# Fitting a minibinder to a Methanobrevibacter DUF4268 protein

Greasy side chains and charged ones lie side by side at this site on a DUF4268 domain-containing protein from Methanobrevibacter. Its helices present methionine, isoleucine and aromatic residues among aspartates, a glutamate and a lysine. A binder must cover the nonpolar surface without stranding the charges, which are costly to strip of water unless they gain a partner.

The target sequence: MASEKTVKRLQYEYWRKLNVVLIDDYPDFKPKMVKGNAYYLPLGNKFARISMSVNSIKKIQECKIIISHKQGLYNYLEQNKEQIENMVGIKLNWECKSDGNSYIGLFKYFDIVDEENWDDAIKWHLDIASMLFTEFSIWISMY

The starting 69-residue minibinder: VFSFFLFFSKEQQRKRIKSSTSLILKKLSPKKAKELTDYALWFLKNILAKDNVTGSDYRKFYRKLLRFL

Predicted starting complex, target first:
């Protein structure tokens, strides 16, 4: 059973390894130092950002757009959900929460203690982030 | 190794490229629209026609596309 201290160390190492791949293959993104459970990327709008995250308790990784306190932007995107998902080629998870934040993204099983899976998990994070960045930069620009 | 961009067939990618380009073309001046159209056609003819299209190839296209925004 992984301790909280061990999980925090693994998260830091995970993001450091992710940065190596990001620099090599994902030039739209700038690397930064991350110590927590979430790595944020800008999306070209002050109300929206991309979050790549790991939840060691639920054993999932997540990559999602967070829209902070801008219901109009979320409503605009949700009104075009079918076209966006057709362009992306997969269904996304769309969620509007009572705290004023809205989320659009994907998650999958990932246990950070299984370091043999890190290469696949990192590629998933960055490919999904790249897809979200591309598709939603286009749609947000038309809002 | 996971690859979102390689998950889709070339025909699906062609459709995605055309749809994304179409949306941006609606916002562009005639000069910029010609530039983007020429680039998109070049990509479809020269890069997408390759036997071994990579995820990096697709990401390069979308990066160029976003520069028109």
């Amino acid at each position: 059973m992984a301790s909280e201290k061990t999980v925090k160390r693994l998260q830091y190492e995970y993001w450091r390894k992710l940065n190596v791949v990001l620099i090599d293959d994902y030039p739209d993104f700038k690397p930064k130092m991350v110590k927590g459970n979430a790595y944020y990327l800008p999306l070209g709008n002050k109300f929206a950002r991309i979050s790549m995250s790991v939840n060691s308790i639920k054993k999932i990784q997540e990559c999602k757009i967070i829209i902070s306190h801008k219901q109009g932007l979320y409503n605009y995107l949700e009104q075009n959900k079918e076209q966006i998902e057709n362009m992306v080629g997969i269904k996304l998870n769309w969620e509007c929460k009572s705290d004023g934040n809205s989320y659009i993204g994907l998650f999958k099983y990932f246990d950070i203690v299984d370091e043999e899976n890190w290469d696949d998990a990192i590629k998933w994070h960055l490919d999904i982030a790249s897809m979200l960045f591309t598709e939603f930069s286009i749609w947000i620009s038309m809002y | 190794v996971f690859s979102f961009f390689l998950f889709f067939s070339k025909e699906q990618q062609r459709k995605r490229i055309k749809s994304s380009t179409s949306l941006i073309l609606k916002k562009l001046s005639p000069k910029k629209a010609k530039e983007l159209t020429d680039y998109a056609l070049w990509f479809l003819k020269n890069i997408l026609a390759k036997d071994n299209v990579t995820g990096s190839d697709y990401r390069k296209f979308y990066r160029k596309l976003l520069r028109f925004l």

Every structure and outcome here is computed, and none comes from a binding measurement.

The binder starts with a phenylalanine-rich N-terminal loop lying against target K123, D127 and neighboring hydrophobic residues. Its helix 1 runs across target M87, E135 and I138, while helix 3 reaches from target D25 to I138. Each variant is made from the parent sequence, the best design so far, and compared with it. All mutations are in the binder.

## S20->A/I24->Y

When S20->A/I24->Y is introduced into the parent sequence, predicted binding is greatly weakened. Both positions are in helix 1, where S20 only grazes target M87, E135 and I138, and I24 rests against I138. The variant cannot be placed reliably on the target, so its contacts are unknown. Tyrosine may fit poorly where isoleucine sat, but the loss of the serine hydroxyl could also matter.

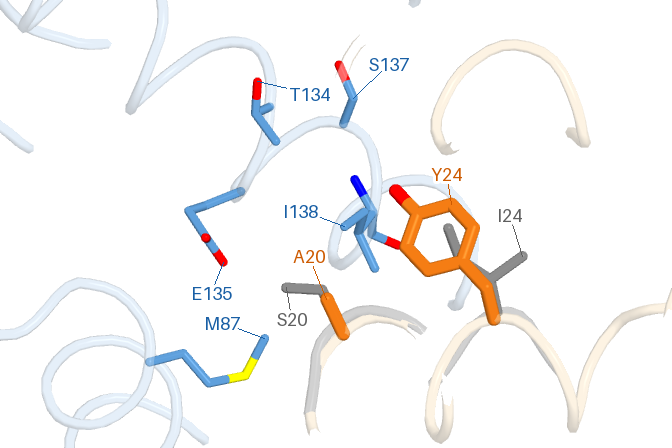
S20->A/I24->Y laid onto the parent's pose near target M87, E135 and I138, with old side chains gray, new ones orange and target residues blue. Here and below, any dashes link polar atoms that lie close in one sampled model; the text follows the consensus of the predictions, so the two can differ.

## F2->W/I24->F

The computed effect of F2->W/I24->F on binding is strongly unfavorable. In the parent's N-terminal loop, F2 lies against target W124, D127 and I128 and makes a backbone hydrogen bond to K123. No dependable binding mode emerges once it is enlarged and I24, the partner of target I138, becomes aromatic. Both mutations keep hydrophobic character, which suggests a problem of shape at one position or both.

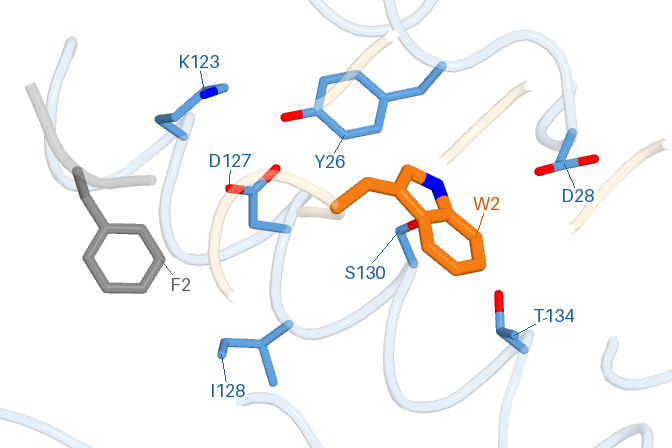
F2->W laid onto the parent's pose, near target K123, D127 and I128.

## L23->Y

Built from the parent sequence, the L23->Y variant is predicted to be a much weaker binder. L23, in helix 1, nestles among target M87, I138, W139 and M142. With tyrosine there, the position of the binder becomes uncertain. This lone mutation suggests that the patch suits a compact, nonpolar side chain better than a rigid ring tipped with a hydroxyl.

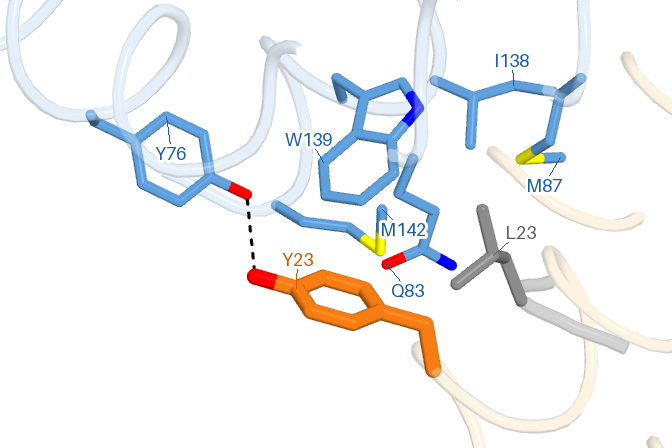
L23->Y beside target M87, I138, W139 and M142.

## F5->N

F5->N is likely a setback for binding. The loop residue F5 leans on target D127 and S130, whereas asparagine keeps no lasting contact. Its neighbors let go too: binder V1 leaves target K123, and binder F4 leaves I90 and I128. The mutation appears to disturb how the surrounding loop sits, which may matter more than the contacts of position 5 itself.

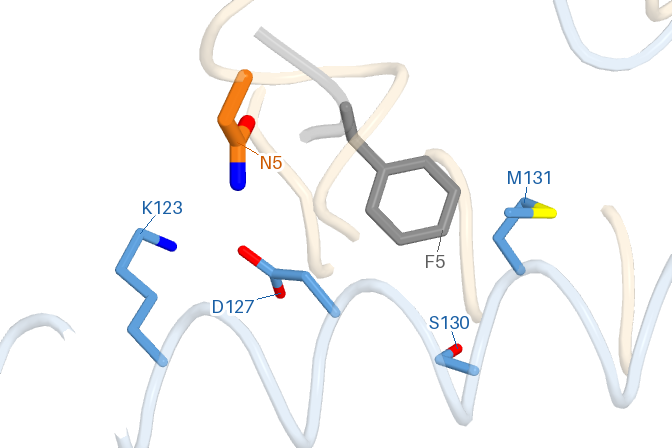
F5->N near target K123, D127, S130 and M131.

## F4->V/I24->V

With F4->V/I24->V on the binder, predicted binding is down relative to the parent. F4 reaches from the loop to target I90, D127, I128 and M131, with a backbone hydrogen bond to D127. Valine retains only the packing against D127. Binder F2 also loses D127 and I128, and F5 loses D127. In helix 1, V24 still touches target I138. The contacts point toward position 4, although the mutations are not tested separately.

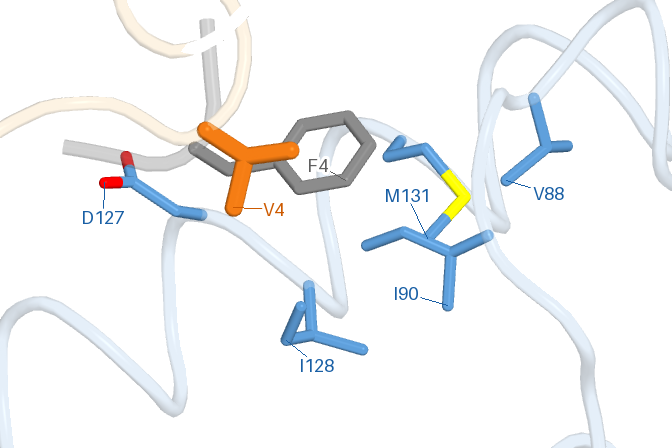
F4->V with target V88, I90, D127, I128 and M131.

## F7->L/S19->A

Introducing F7->L/S19->A greatly improves predicted binding, and this variant becomes the parent sequence. Loop position 7 has no persistent target contact as either phenylalanine or leucine. Position 19, in helix 1, touches target M87 both before and after, while binder F5 loses its contacts with D127 and S130.

These contacts do not explain the gain. Alanine favors helices more than serine does and is a less polar neighbor for methionine, so it may help, but neither mutation can be credited alone.

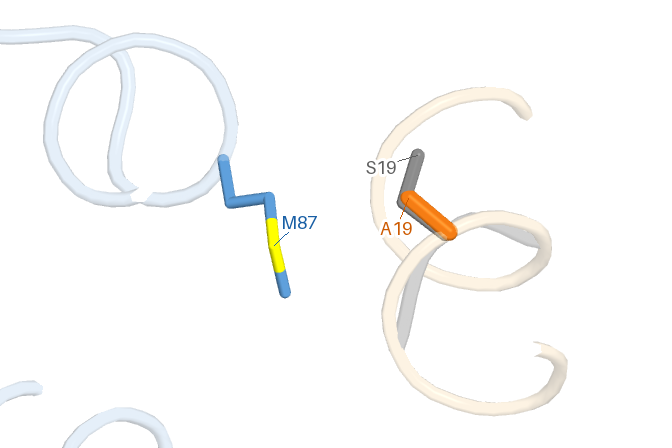
S19->A next to target M87.

## F4->Y/R16->L

For F4->Y/R16->L, the modelled effect on binding is highly unfavorable. In the parent, R16 of helix 1 forms a salt bridge with target E135 and a hydrogen bond to the backbone of M87. Leucine's side chain can do neither. Tyrosine, meanwhile, adds a hydroxyl to the ring that lay against target I90, I128 and M131. Either change could explain why no convincing complex is found.

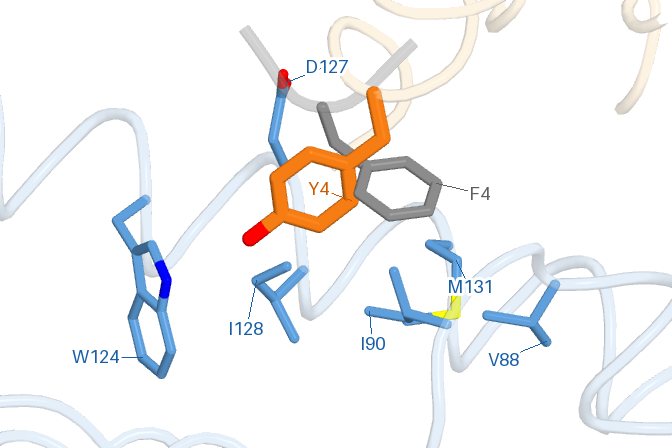
F4->Y laid onto the parent's pose, near target I90, D127, I128 and M131.

## F2->I/R16->G

The F2->I/R16->G variant is expected to bind far more weakly than its parent. In this parent, F2 makes a backbone hydrogen bond to target D120 and lies against K123, W124, D127 and I128. Isoleucine replaces its flat ring with a shorter, branched group. Glycine removes the arginine that paired with target E135 and may also loosen helix 1. The variant has no well-defined placement, leaving the two effects unresolved.

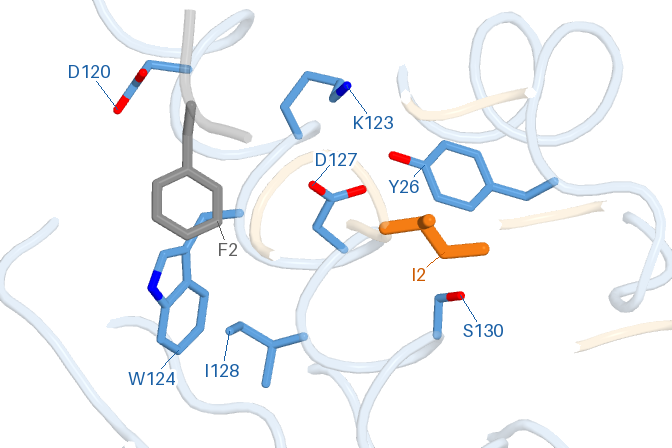
F2->I laid onto the parent's pose, near target D120, K123, W124, D127 and I128.

## S20->W

S20->W is likely a major setback for binding. Where serine scarcely reached the target, tryptophan presses against M87, T134 and I138 and forms a hydrogen bond to E135. However, the binder shifts. Its V1 trades target K123 for F29 and S130, its F5 meets T134, and its F2 loses D120 and K123. The large ring seems to make room by displacing the binder, so new local contacts can come at the expense of distant ones.

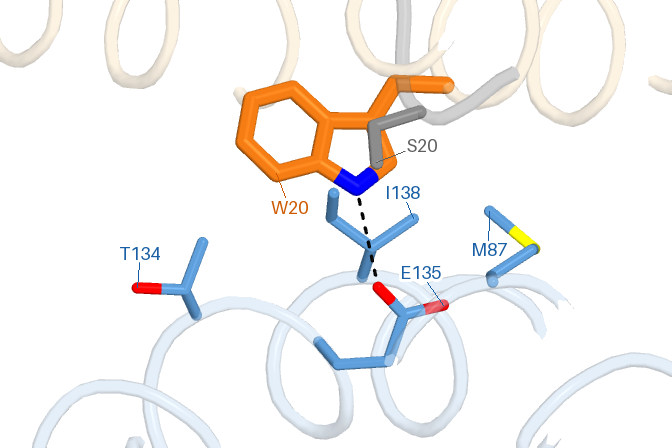
S20->W among target M87, T134, E135 and I138.

## A19->L/S20->F

A19->L/S20->F sends computed binding sharply down from the parent's level. In the parent, A19 touches target M87 and S20 lies just within reach of M87, E135 and I138. With both enlarged, no trustworthy arrangement of the complex appears. Together with S20->W, this suggests that this stretch of helix 1 runs too close to the target to accept much bulk.

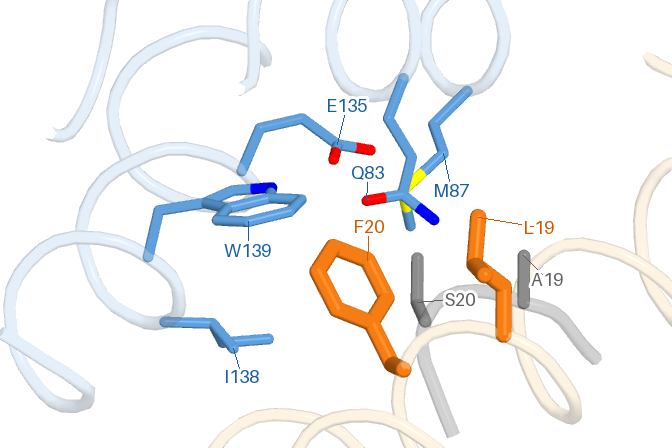
A19->L/S20->F near target M87, E135 and I138.

## Y62->V

When Y62->V enters the parent sequence, predicted binding is much weakened. Y62, in helix 3, rests on target T134. Valine keeps that contact and adds I138, while binder Y58 moves in to touch T134 and hydrogen-bond to E135. The loop changes too: binder V1 leaves target K123 for D25, and F2 loses D120 and W124. The tyrosine may serve as a spacer, holding helix 3 in a position compatible with the loop's contacts.

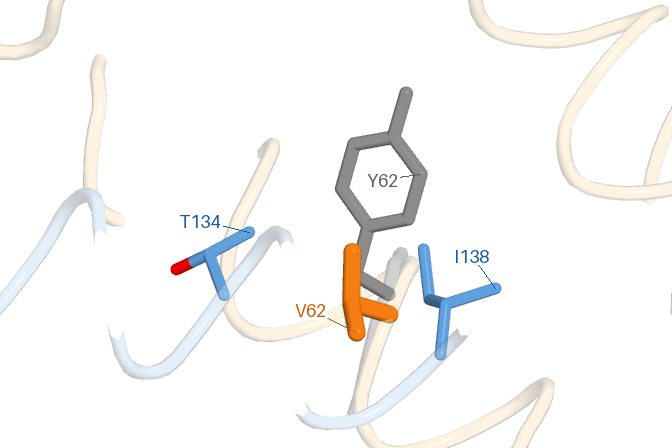
Y62->V with target T134 and I138, the parent laid onto the variant's pose.

## F4->Y/R63->V

The predicted effect of F4->Y/R63->V on binding is very unfavorable. R63 extends from helix 3 to target P27 and D28. Valine is shorter and has no positive charge to offer the aspartate, and tyrosine again brings a hydroxyl toward the largely nonpolar surroundings of F4. The variant finds no credible docking position. Both variants with Y4 share this result, but each also removes an interface arginine, so the tyrosine is only a suspect.

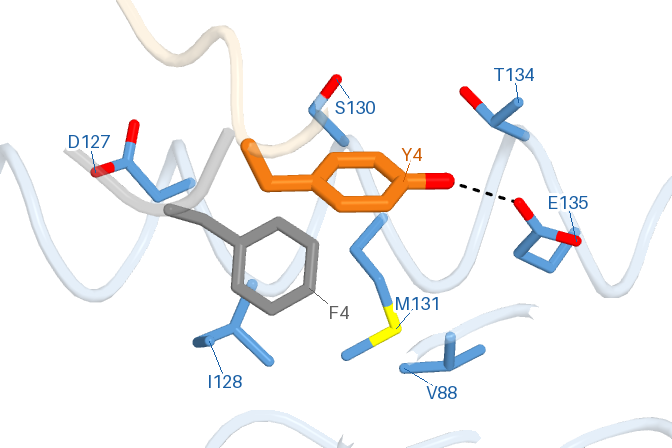
F4->Y near target V88, D127, I128 and M131.

## L6->G

The L6->G variant is predicted to bind more strongly than its parent, and it becomes the parent sequence, retaining F7->L/S19->A. Neither leucine nor glycine at this loop position makes a sustained target contact, and binder F4 loses its contact with target I128. The interface therefore offers no direct explanation. Glycine may let the loop bend with less strain, or the benefit may come from removing a hydrophobic side chain that has no partner on the target.

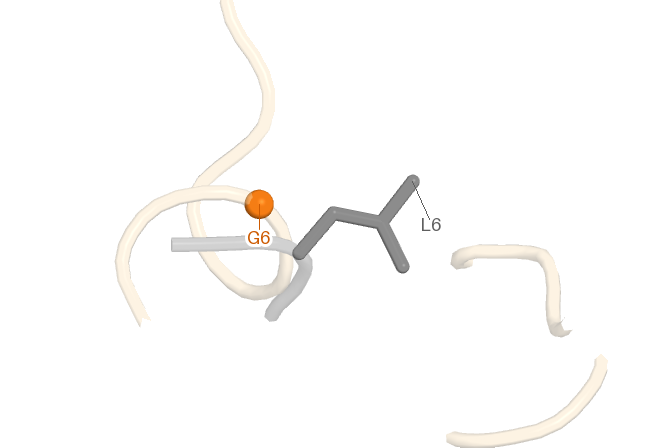
L6->G, with no target residue close enough to be drawn.

## F2->L/L23->Q

F2->L/L23->Q is likely a severe setback for binding. Leucine replaces the ring that lay against target W124, D127 and I128, at a position with backbone hydrogen bonds to D120 and K123. Glutamine brings a polar amide to the patch formed by target M87, I138, W139 and M142. The resulting complex is too uncertain to read. As with L23->Y, a polar group may be unwelcome in that patch, though the loop mutation could contribute.

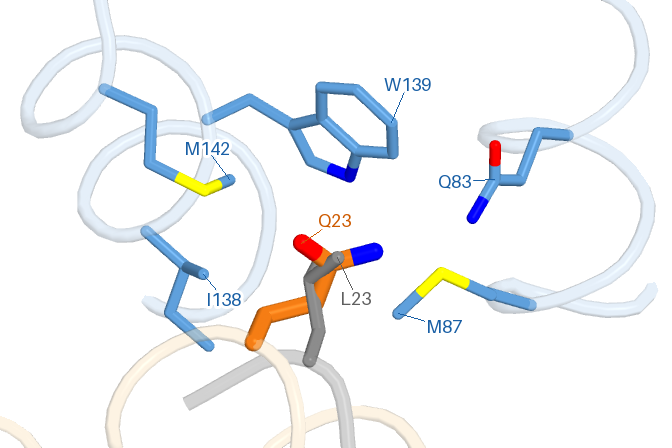
L23->Q beside target M87, I138, W139 and M142.

## F4->N

With F4->N on the binder, modelled binding falls far below the parent's. F4 now covers target V88, I90, D127 and M131 and keeps its backbone hydrogen bond to D127, whereas asparagine only brushes D127. Binder F2 loses its hydrogen bonds to D120 and K123 and its packing on D127. Contacts gained by binder F8 with target V88, and by A19 with M87, do not compensate. This isolated mutation supports the inference that the F4 ring anchors the loop.

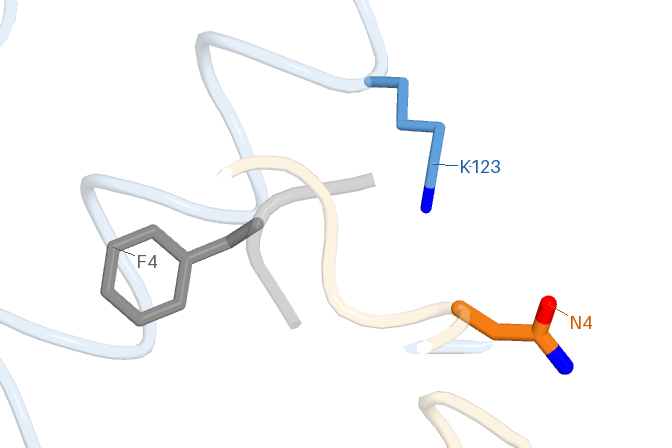
F4->N with target K123, the parent laid onto the variant's pose.

## S3->I/R16->H

Adding S3->I/R16->H to the parent sequence greatly weakens predicted binding. The loop residue S3 lightly touches target K123 and D127, but isoleucine lands on F133 and T134 as the binder shifts. R16 had a salt bridge with target E135 and hydrogen bonds to the backbone of M87 and V88. Histidine, shorter and usually neutral, instead touches M87 and hydrogen-bonds to E135. Binder V1 leaves target K123, and F2 abandons D120 and K123 for L22, Y26 and L41. Either mutation could drive this rearrangement.

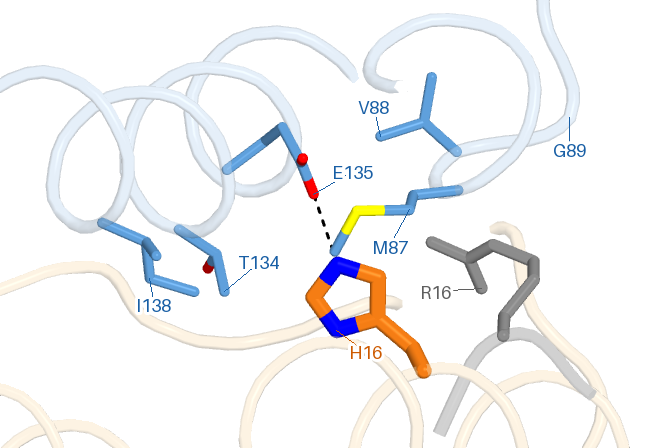
R16->H near target M87, V88 and E135.

## S3->E

The computed effect of S3->E on binding is strongly unfavorable. Glutamate loses serine's light contact with target K123 and D127 and finds no stable replacement. The binder shifts, bringing its L7 onto target D127 and I128 and its F8 onto M131, while V1 and F2 release K123 and F2 releases D120. Repulsion from D127 may contribute. Since the variant with uncharged isoleucine also shifts, the loop may simply need a small residue here.

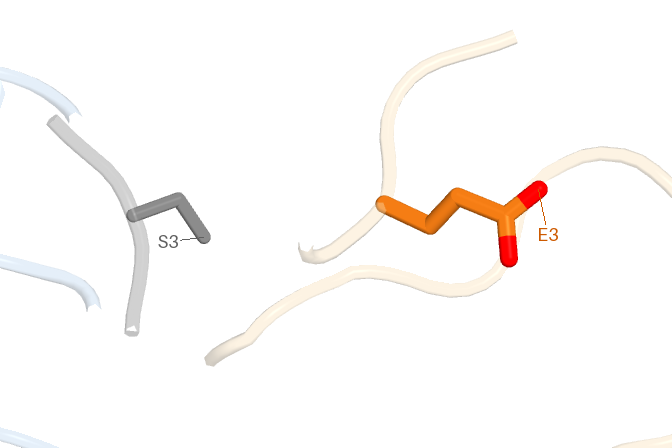
S3->E, the parent laid onto the variant's pose, with no target residue close enough to be drawn.

## The best design

The best design carries L6->G/F7->L/S19->A. It is predicted to bind far better than the starting minibinder, and its interface is modelled with confidence.

Its sequence: VFSFFGLFSKEQQRKRIKASTSLILKKLSPKKAKELTDYALWFLKNILAKDNVTGSDYRKFYRKLLRFL

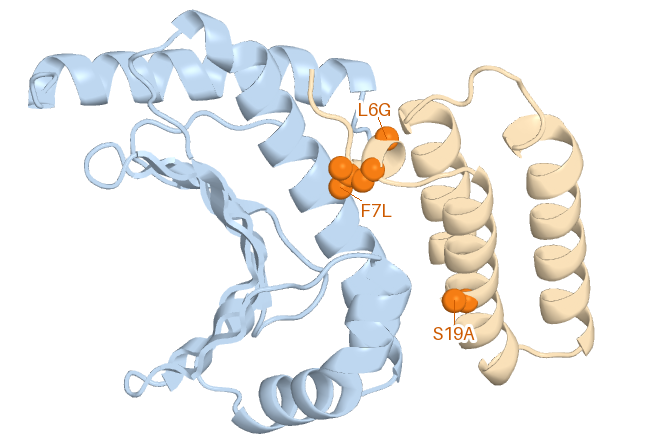
The final complex, with the target pale blue, the binder pale orange and the side chains that differ from the start as orange spheres.

## What this target wants from a binder

The predictions favor an N-terminal loop held by phenylalanines. Binder F4 covers target V88, I90 and M131, F2 lies against W124 and I128, and their backbones hydrogen-bond to D120, K123 and D127. The evidence is firmer for F4, since F2 is never mutated alone. Serine is preferred at position 3 and phenylalanine over asparagine at position 5, while glycine is favored at position 6.

In helix 1, the predictions favor leucine at position 23 against target M87, I138, W139 and M142, and a small residue at position 20. Alanine at 19 is supported together with leucine at 7. Paired mutations also argue for keeping I24 beside target I138 and R16 opposite E135.

In helix 3, tyrosine is favored over valine at position 62, against target T134. Binder R59 and R63 form modelled salt bridges with target D127 and D28, and L66 and the C-terminal L69 cover S137 and I138, though none of these is tested alone.

The predictions discourage bulk at position 20, polar groups at 4 and 23, glutamate at 3, and new contacts that pull the loop away from target D120 and K123. They favor keeping the main anchors and adjusting nearby positions that have little contact with the target.